Shaping a minibinder for Protein UXT homolog

This site on Protein UXT homolog poses a twofold chemical problem. Its strands offer backbone groups that need precisely aligned hydrogen-bond partners, while the nonpolar side chains on those strands and a nearby helix need a complementary surface to shield them from water.

The target sequence is: MNVNEVQEKVKEYENFIEDKLKRDLEDIVVILKDKSTKLKDWEEVKTTVKTIRRSKEKNRDMVVKVNIGGGILAQGEISDLEQIYIDVGLGYMLEMNHEEADRYADIRMNLLKKEIAHFRKMAVDVKVNIKLILLALSELQATLTPTNLSTSNK

The starting minibinder, 69 residues long, is: RKIKKSPGKLLLVFKNVTASNGERLRVALELKAAPDGGLSVPSVFLIDPDTDEIVPEPTDWTAEVTLKN

Computed backbone of the complex, before any changes:
């Protein structure tokens, strides 16, 4: 392989890393951040259900004060904390008891955990590929600056 | 019941919240556990009483929840 062919290969590998592999990795990181945030949101739902359940067991009433602006206040008291609503997206609410909400959150969390594990493996694979190509580039570039072509064997 | 993919918010619906001007409102409160063992309300939503859906226009309303006893 002559110098021109080596230089073209090096450029191809550099472009592949920059335009494809690094971009793929960035996309995976965005997906992982989104899914991790959603996982944390469902963990918070479970924690909130636990807090509500504990308050009901202690016979605590919930007093709600709503400030709707313009100095207008609304107040209410809740005596039934058994039925709660889970925002299931797009403006829809699903009524659940505490056990149903906990199970629903577990189902959503388990799916998210599987997806996170999948994308983490993909990220590792991309990182490994980048490292392998960088090693190949290092070897390829070494052929452009040979330290000694004559080994005295003629 | 309606089922859709969701961001995972816990809501508490109040059908008869009476405002100081006498108006009755239906609202949904997003609840989160607070570090002190109480509940915080990061968001308040107006509910259309006819459709039982969150009104699309966001509110700047605030709410506070107190656990008695």
């Amino acid at each position: 392989m002559n110098v021109n062919e080596v230089q073209e290969k090096v450029k191809e590998y550099e472009n592949f890393i920059e335009d494809k592999l690094k971009r793929d990795l960035e996309d995976i990181v965005v997906i992982l951040k989104d899914k991790s945030t959603k996982l944390k949101d469902w963990e918070e739902v479970k924690t909130t259900v636990k807090t509500i359940r504990r308050s009901k067991e202690k016979n605590r009433d919930m007093v709600v004060k709503v400030n709707i602006g313009g100095g207008i206040l609304a107040q209410g008291e809740i005596s039934d904390l058994e039925q709660i609503y889970i925002d299931v997206g797009l403006g829809y609410m699903l009524e659940m008891n505490h056990e149903e909400a906990d199970r629903y959150a577990d189902i959503r969390m388990n799916l998210l955990k599987k997806e996170i594990a999948h994308f983490r493996k993909m990220a590792v694979d991309v990182k490994v590929n980048i490292k392998l190509i960088l090693l190949a580039l290092s070897e390829l570039q070494a052929t452009l600056t040979p330290t000694n072509l004559s080994t005295s064997n003629k | 019941r309606k089922i859709k993919k969701s961001p995972g918010k816990l809501l508490l619906v109040f059908k008869n919240v009476t405002a100081s001007n006498g108006e009755r409102l239906r609202v949904a409160l997003e609840l989160k556990a607070a570090p002190d063992g109480g509940l915080s309300v990061p968001s308040v939503f107006l509910i259309d009483p006819d459709t039982d859906e969150i009104v699309p226009e966001p509110t700047d309303w605030t709410a506070e929840v107190t656990l008695k006893n």

All structures and effects described here are computed predictions, not measurements. Each variant is made from the best design so far, called the baseline, and compared with it.

Glutamate in place of binder Thr62 seems not to matter for predicted binding. This strand threonine forms a backbone hydrogen bond with target Asn67, whereas glutamate holds no lasting contact. The contacts do not explain why that loss is tolerated. The baseline stays.

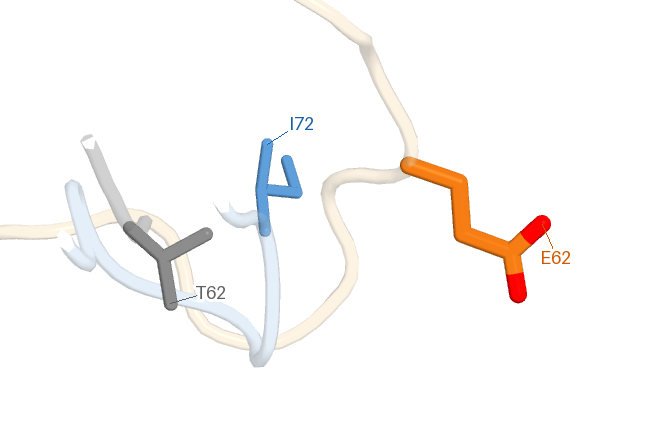
Glutamate (orange) in place of binder Thr62 (gray), with target Ile72 in blue and the old binder overlaid on the new pose. Only one of the repeated predictions is pictured each time, with dashes for its possible hydrogen bonds; the text follows the consensus of the predictions, so the two can differ.

From what the model says, tyrosine in place of binder Gly38, together with lysine in place of Glu53, likely diminishes binding. The strand glycine grazes target Thr51, but neither tyrosine nor either loop residue at 53 makes a steady contact. Elsewhere, binder Thr18 loses its backbone hydrogen bond to target Gln75. Neither mutation can be blamed alone, and both are dropped.

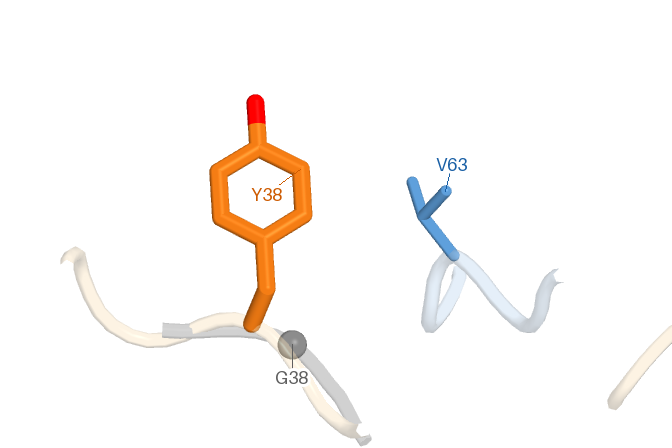
Tyrosine in place of binder Gly38, with target Val63.

Proline in place of binder Lys5 is predicted to make the binder stickier toward the target. Neither residue, in the first strand, keeps contact with the target, so the cause is unclear. Proline's ring restricts the backbone and may favor a useful local shape. Pro5 joins the baseline.

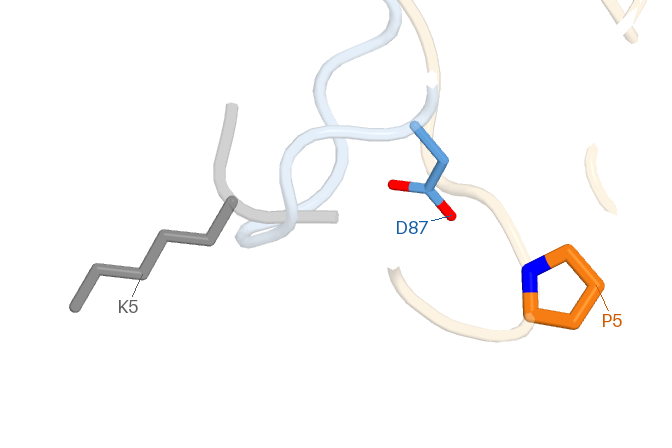
Proline in place of binder Lys5, overlaid, with target Asp87.

The binder next takes glutamate in place of Asn69, with no net effect on predicted binding. The terminal asparagine brushes target Asn59 and Arg60, and glutamate only brushes Arg60. The opposite charges form no salt bridge, perhaps because a chain end moves freely. Asn69 stays.

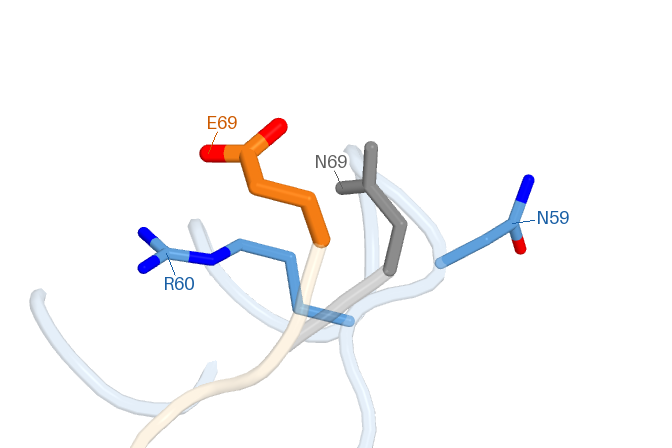
Glutamate in place of binder Asn69, with target Asn59 and Arg60.

Glutamate in place of binder Arg1 appears to make no difference to modelled binding. This loop position has no steady target contact in either the baseline or the variant, which may be why reversing its charge matters so little. Arg1 is retained.

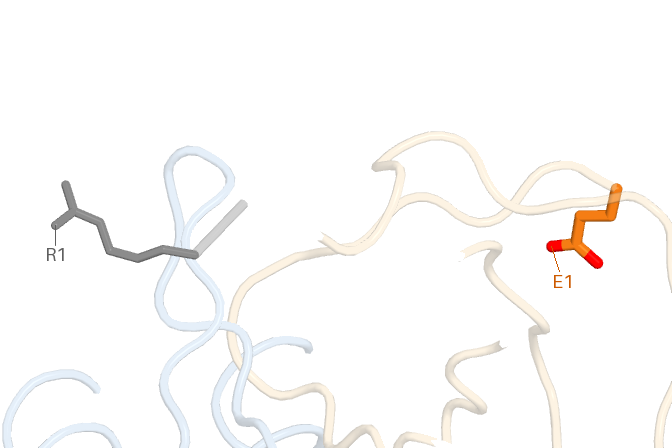
Glutamate in place of binder Arg1, overlaid, with no target residue close enough to show.

According to the model, lysine in place of binder Val13 likely enhances binding. Both residues pack against target Tyr85 from the second strand, and lysine can lay its hydrocarbon stem on a ring while leaving its charge in water. New packing of binder Leu10 on target Val49 and binder Ile54 on target Tyr85 may also contribute. Lys13 is carried forward.

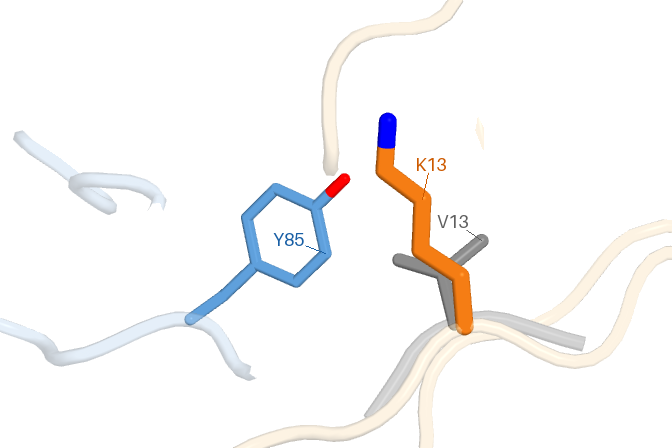
Lysine in place of binder Val13, with target Tyr85.

Isoleucine in place of binder Val17, with leucine in place of Ala19, renders the binder far less sticky in the prediction. Val17 packs against target Ala74 and Gln75, while Ala19 lightly meets target Ile68, Ile72, Leu73 and Ala74. Neither replacement holds a contact, suggesting that this stretch of strand cannot accommodate their combined bulk. The pair is discarded.

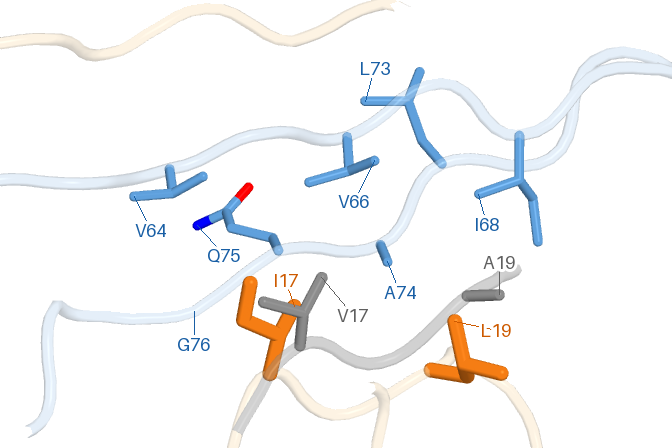
Isoleucine and leucine in place of binder Val17 and Ala19, with target residues including Ile68, Ala74 and Gln75.

The binder is changed by methionine in place of Pro7, and a large predicted impairment follows. The loop proline rests on target Val88, whereas methionine only skims target Asp41 and Asp87. Binder Leu12 and Phe14 also lose their packing on target Met62. Proline's rigidity may help position the strand that follows, and it stays.

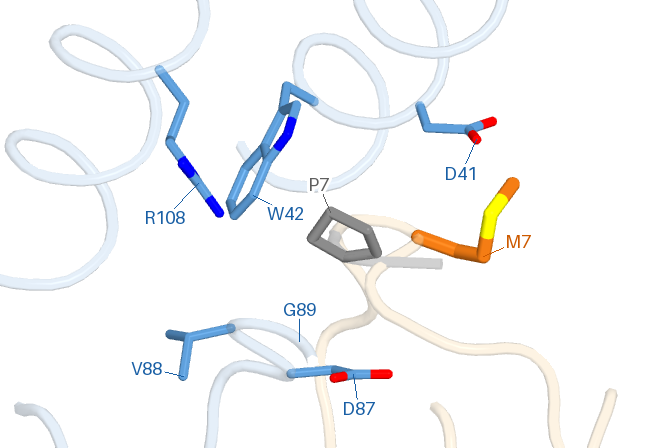
Methionine in place of binder Pro7, with target residues including Asp41, Asp87 and Val88.

Tyrosine in place of binder Ala19 seems to hurt predicted binding badly. Tyrosine packs on target Ile68, which alanine only grazes, but the pose shifts and binder Leu10 and Leu12 leave target Val49 and Met62, respectively. Together with the earlier variant containing leucine here, this suggests that position 19 needs to be small. The baseline keeps alanine.

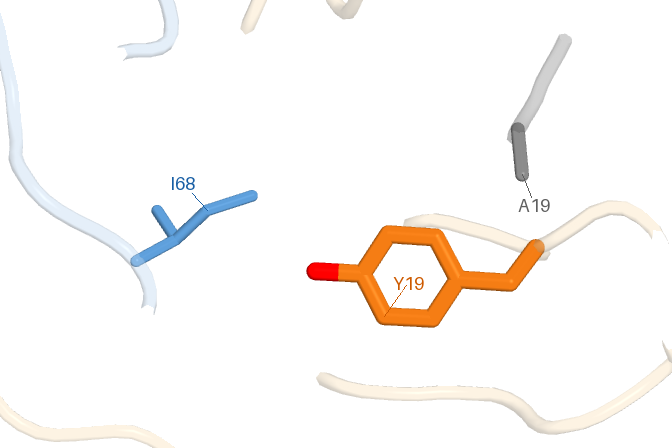
Tyrosine in place of binder Ala19, overlaid, with target Ile68.

The model indicates that proline in place of binder Phe14 likely weakens binding greatly. Phenylalanine reaches the nonpolar target residues Met62, Val64 and Ile78, while proline meets Tyr85 instead. Proline also lacks a backbone amide hydrogen and fits poorly within most strands, so it may distort this one. Phe14 is retained.

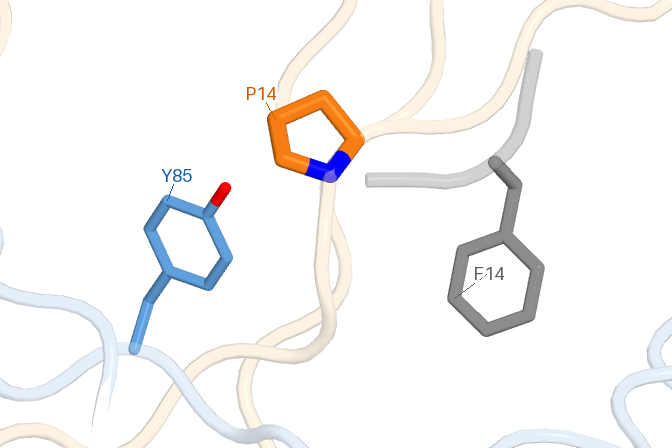
Proline in place of binder Phe14, overlaid, with target Tyr85.

Methionine in place of binder Leu10 is expected to leave the binder much less sticky. From its loop, leucine bridges target helix residues Thr48, Val49 and Ile52 and strand residues Ile84 and Ile86. Methionine loses Val49 and Ile52, and the pose shifts. Both side chains are nonpolar, so leucine's branched shape probably matters. The mutation is dropped.

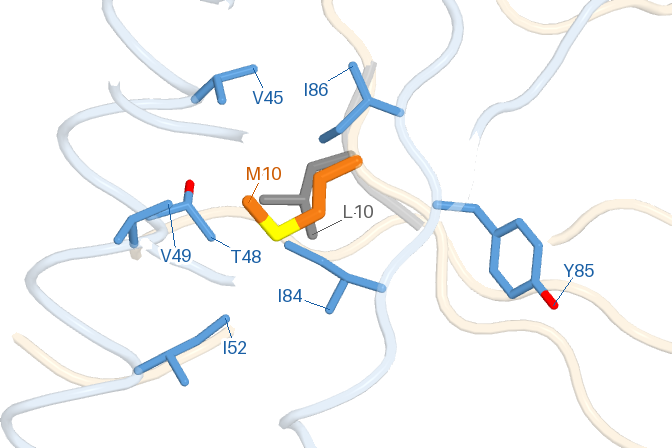
Methionine in place of binder Leu10, with target residues including Thr48, Val49, Ile52, Ile84 and Ile86.

The binder receives lysine in place of Leu67, and the computed result is impaired binding. Leucine, in the last strand, packs against target Ser55 and Met62. Lysine lies against target Arg60 instead, bringing positive charges together. Repulsion and lost nonpolar packing are both plausible causes. Leu67 stays.

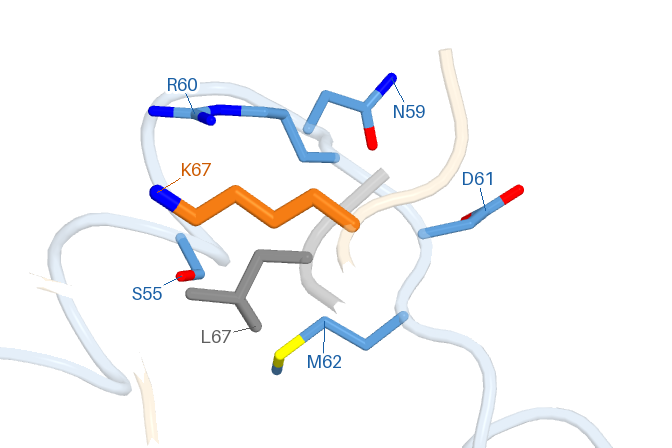
Lysine in place of binder Leu67, with target residues including Ser55, Arg60 and Met62.

Isoleucine in place of binder Phe14 seems to leave predicted binding about the same. It keeps the packing on target Val64 and Ile78 but gives up Met62. An aromatic ring is apparently dispensable here, and isoleucine, unlike proline, suits a strand. The baseline is unchanged.

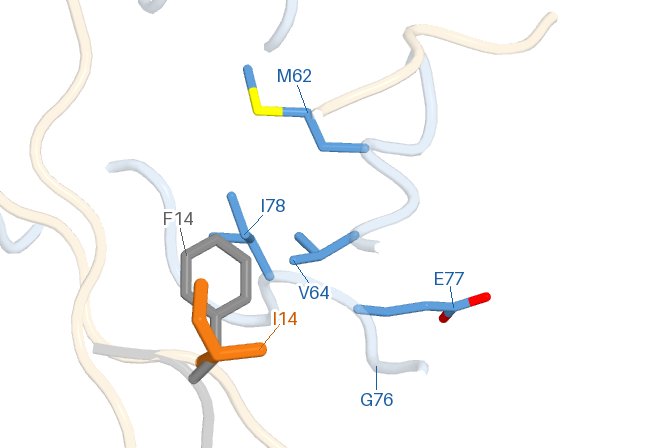
Isoleucine in place of binder Phe14, with target residues including Met62, Val64 and Ile78.

By the model's account, asparagine in place of binder Lys9, with arginine in place of Leu11, likely diminishes binding sharply. Their respective backbone hydrogen bonds to target Asp87 and Tyr85 survive, as does packing from strand position 11 on target Met93. However, loop position 9 stops packing on Asp87, and the intervening binder Leu10 loses target Val49 and Ile52. Disturbing that leucine may be the cost, though the mutations' effects cannot be separated. Neither is kept.

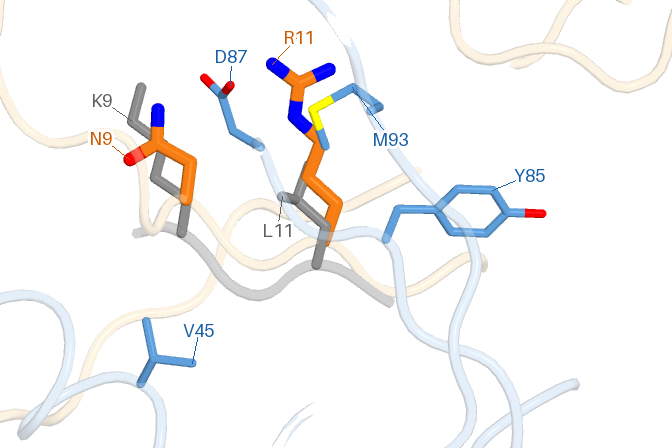
Asparagine and arginine in place of binder Lys9 and Leu11, with target Val45, Tyr85, Asp87 and Met93.

Methionine in place of binder Lys13 makes the modelled binder far less sticky. It still packs on target Tyr85, but binder Ile54 loses that ring and binder Trp61 loses target Val66. Since lysine outranks both valine and methionine, its charged tip may be useful, although the direct contacts do not show why. Lys13 remains.

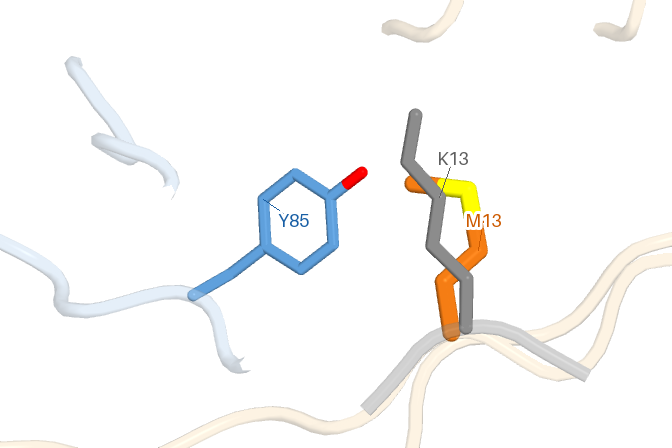
Methionine in place of binder Lys13, with target Tyr85.

The binder is changed by valine in place of both Phe14 and Lys15, and what follows is a predicted enhancement. Where phenylalanine meets target Met62, Val64 and Ile78, Val14 packs on target Gln83 and Tyr85 and forms a backbone hydrogen bond with Gln83. Val15 grazes target Glu77 and Ile78, whereas lysine has no steady contact.

The pose also shifts. Binder Lys9 releases target Asp87, while binder Arg1 gains a salt bridge to target Glu100, binder Lys2 a backbone bond to target Glu95, and binder Ile3 packing on target Tyr92. Valine's preference for strands may support this arrangement, but the credit belongs to the pair. Both enter the baseline.

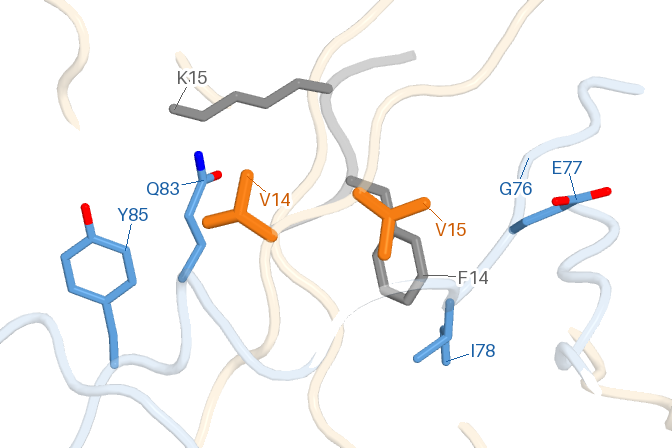
Valines in place of binder Phe14 and Lys15, overlaid, with target Gly76, Glu77, Ile78, Gln83 and Tyr85.

Glutamine in place of binder Val17, with tyrosine in place of Ile54, appears to harm predicted binding severely. Valine covers target Ala74, Gln75 and Gly76, while the more polar glutamine keeps only Ala74. At loop position 54, tyrosine turns a glancing contact with target Met93 into packing and hydrogen-bonds to target Asp87. Yet the pose shifts and the newly gained contacts of binder Arg1, Lys2 and Ile3 disappear, which may outweigh these local gains. Both mutations are dropped.

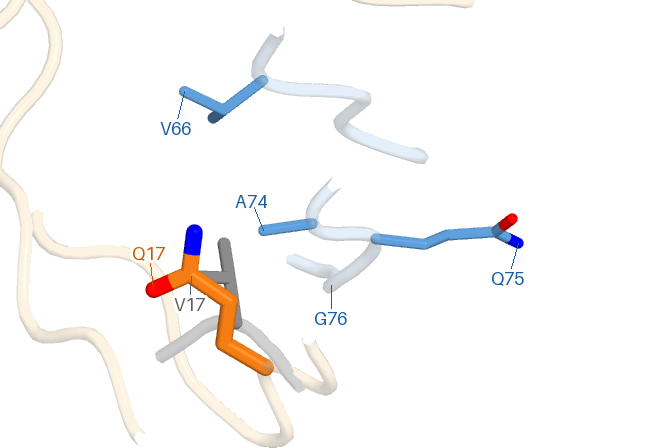
Glutamine in place of binder Val17, with target Val66, Ala74, Gln75 and Gly76.

From what the model says, tyrosine in place of binder Lys2, with serine in place of Thr66, likely has no effect on binding. Loop position 2 keeps its packing and backbone bond with target Glu95, and strand position 66 keeps its backbone bond with target Val63. Reliance on main-chain atoms probably explains the tolerance. The baseline stands.

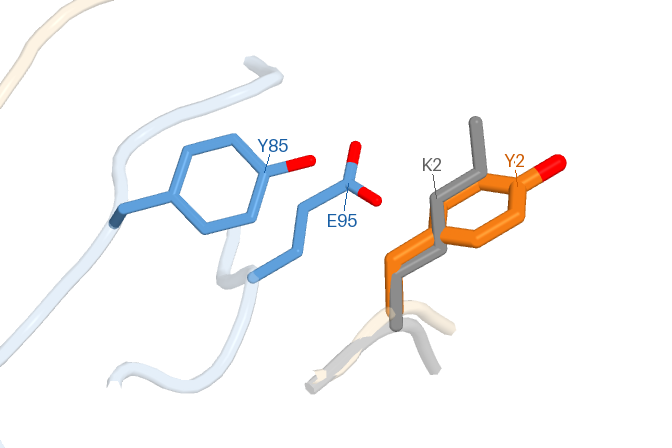
Tyrosine in place of binder Lys2, with target Tyr85 and Glu95.

The best design overall carries Pro5, Lys13, Val14 and Val15. It ranks far above the start in predicted binding, and its interface is modelled with confidence.

Its sequence is: RKIKPSPGKLLLKVVNVTASNGERLRVALELKAAPDGGLSVPSVFLIDPDTDEIVPEPTDWTAEVTLKN

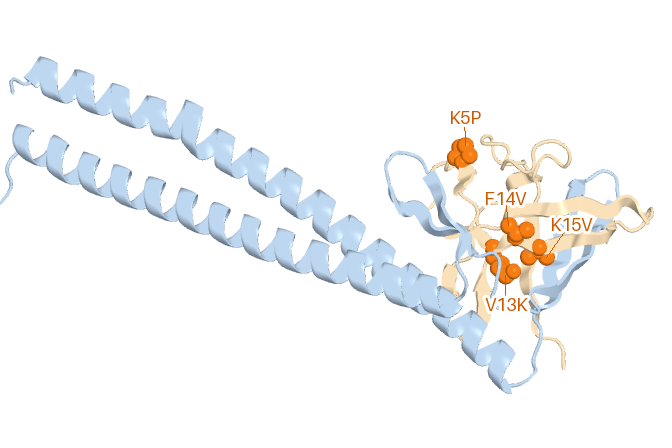
The final complex, with the target pale blue, the binder pale orange and the side chains that differ from the start as orange spheres.

The predictions favor a binder that pairs its backbone with the target's strands. In the final pose, binder positions 10, 12 and 14 bond to target Asp87, Tyr85 and Gln83, and positions 18 and 20 to target Gln75 and Leu73. Binder positions 62, 64, 66 and 68 run along target Asn67 to Asp61, while positions 2, 4 and 6 follow target Glu95 to Gly91. Some of these, namely 2, 62 and 66, tolerate the side-chain changes tried.

Around this framework, the favored design offers nonpolar side chains: binder Leu10 against target Trp42 and Val45, Leu11 against target Ile84 and Ile86, Val17 against target Ala74, Trp61 against target Val66 and Ile68, and Leu67 against target Met62. The predictions also favor proline at binder positions 5 and 7, paired valines at 14 and 15, and a small residue at 19. Positive charges find partners at binder Arg1, Lys13 and Lys68, which form salt bridges with target Glu100, Asp80 and Glu77.

The predictions argue against bulk at binder position 19, proline at 14, lysine at 67, and methionine at 7, 10 or 13. Those comparisons precede the shift to the final pose, so they are best treated as cautions for it.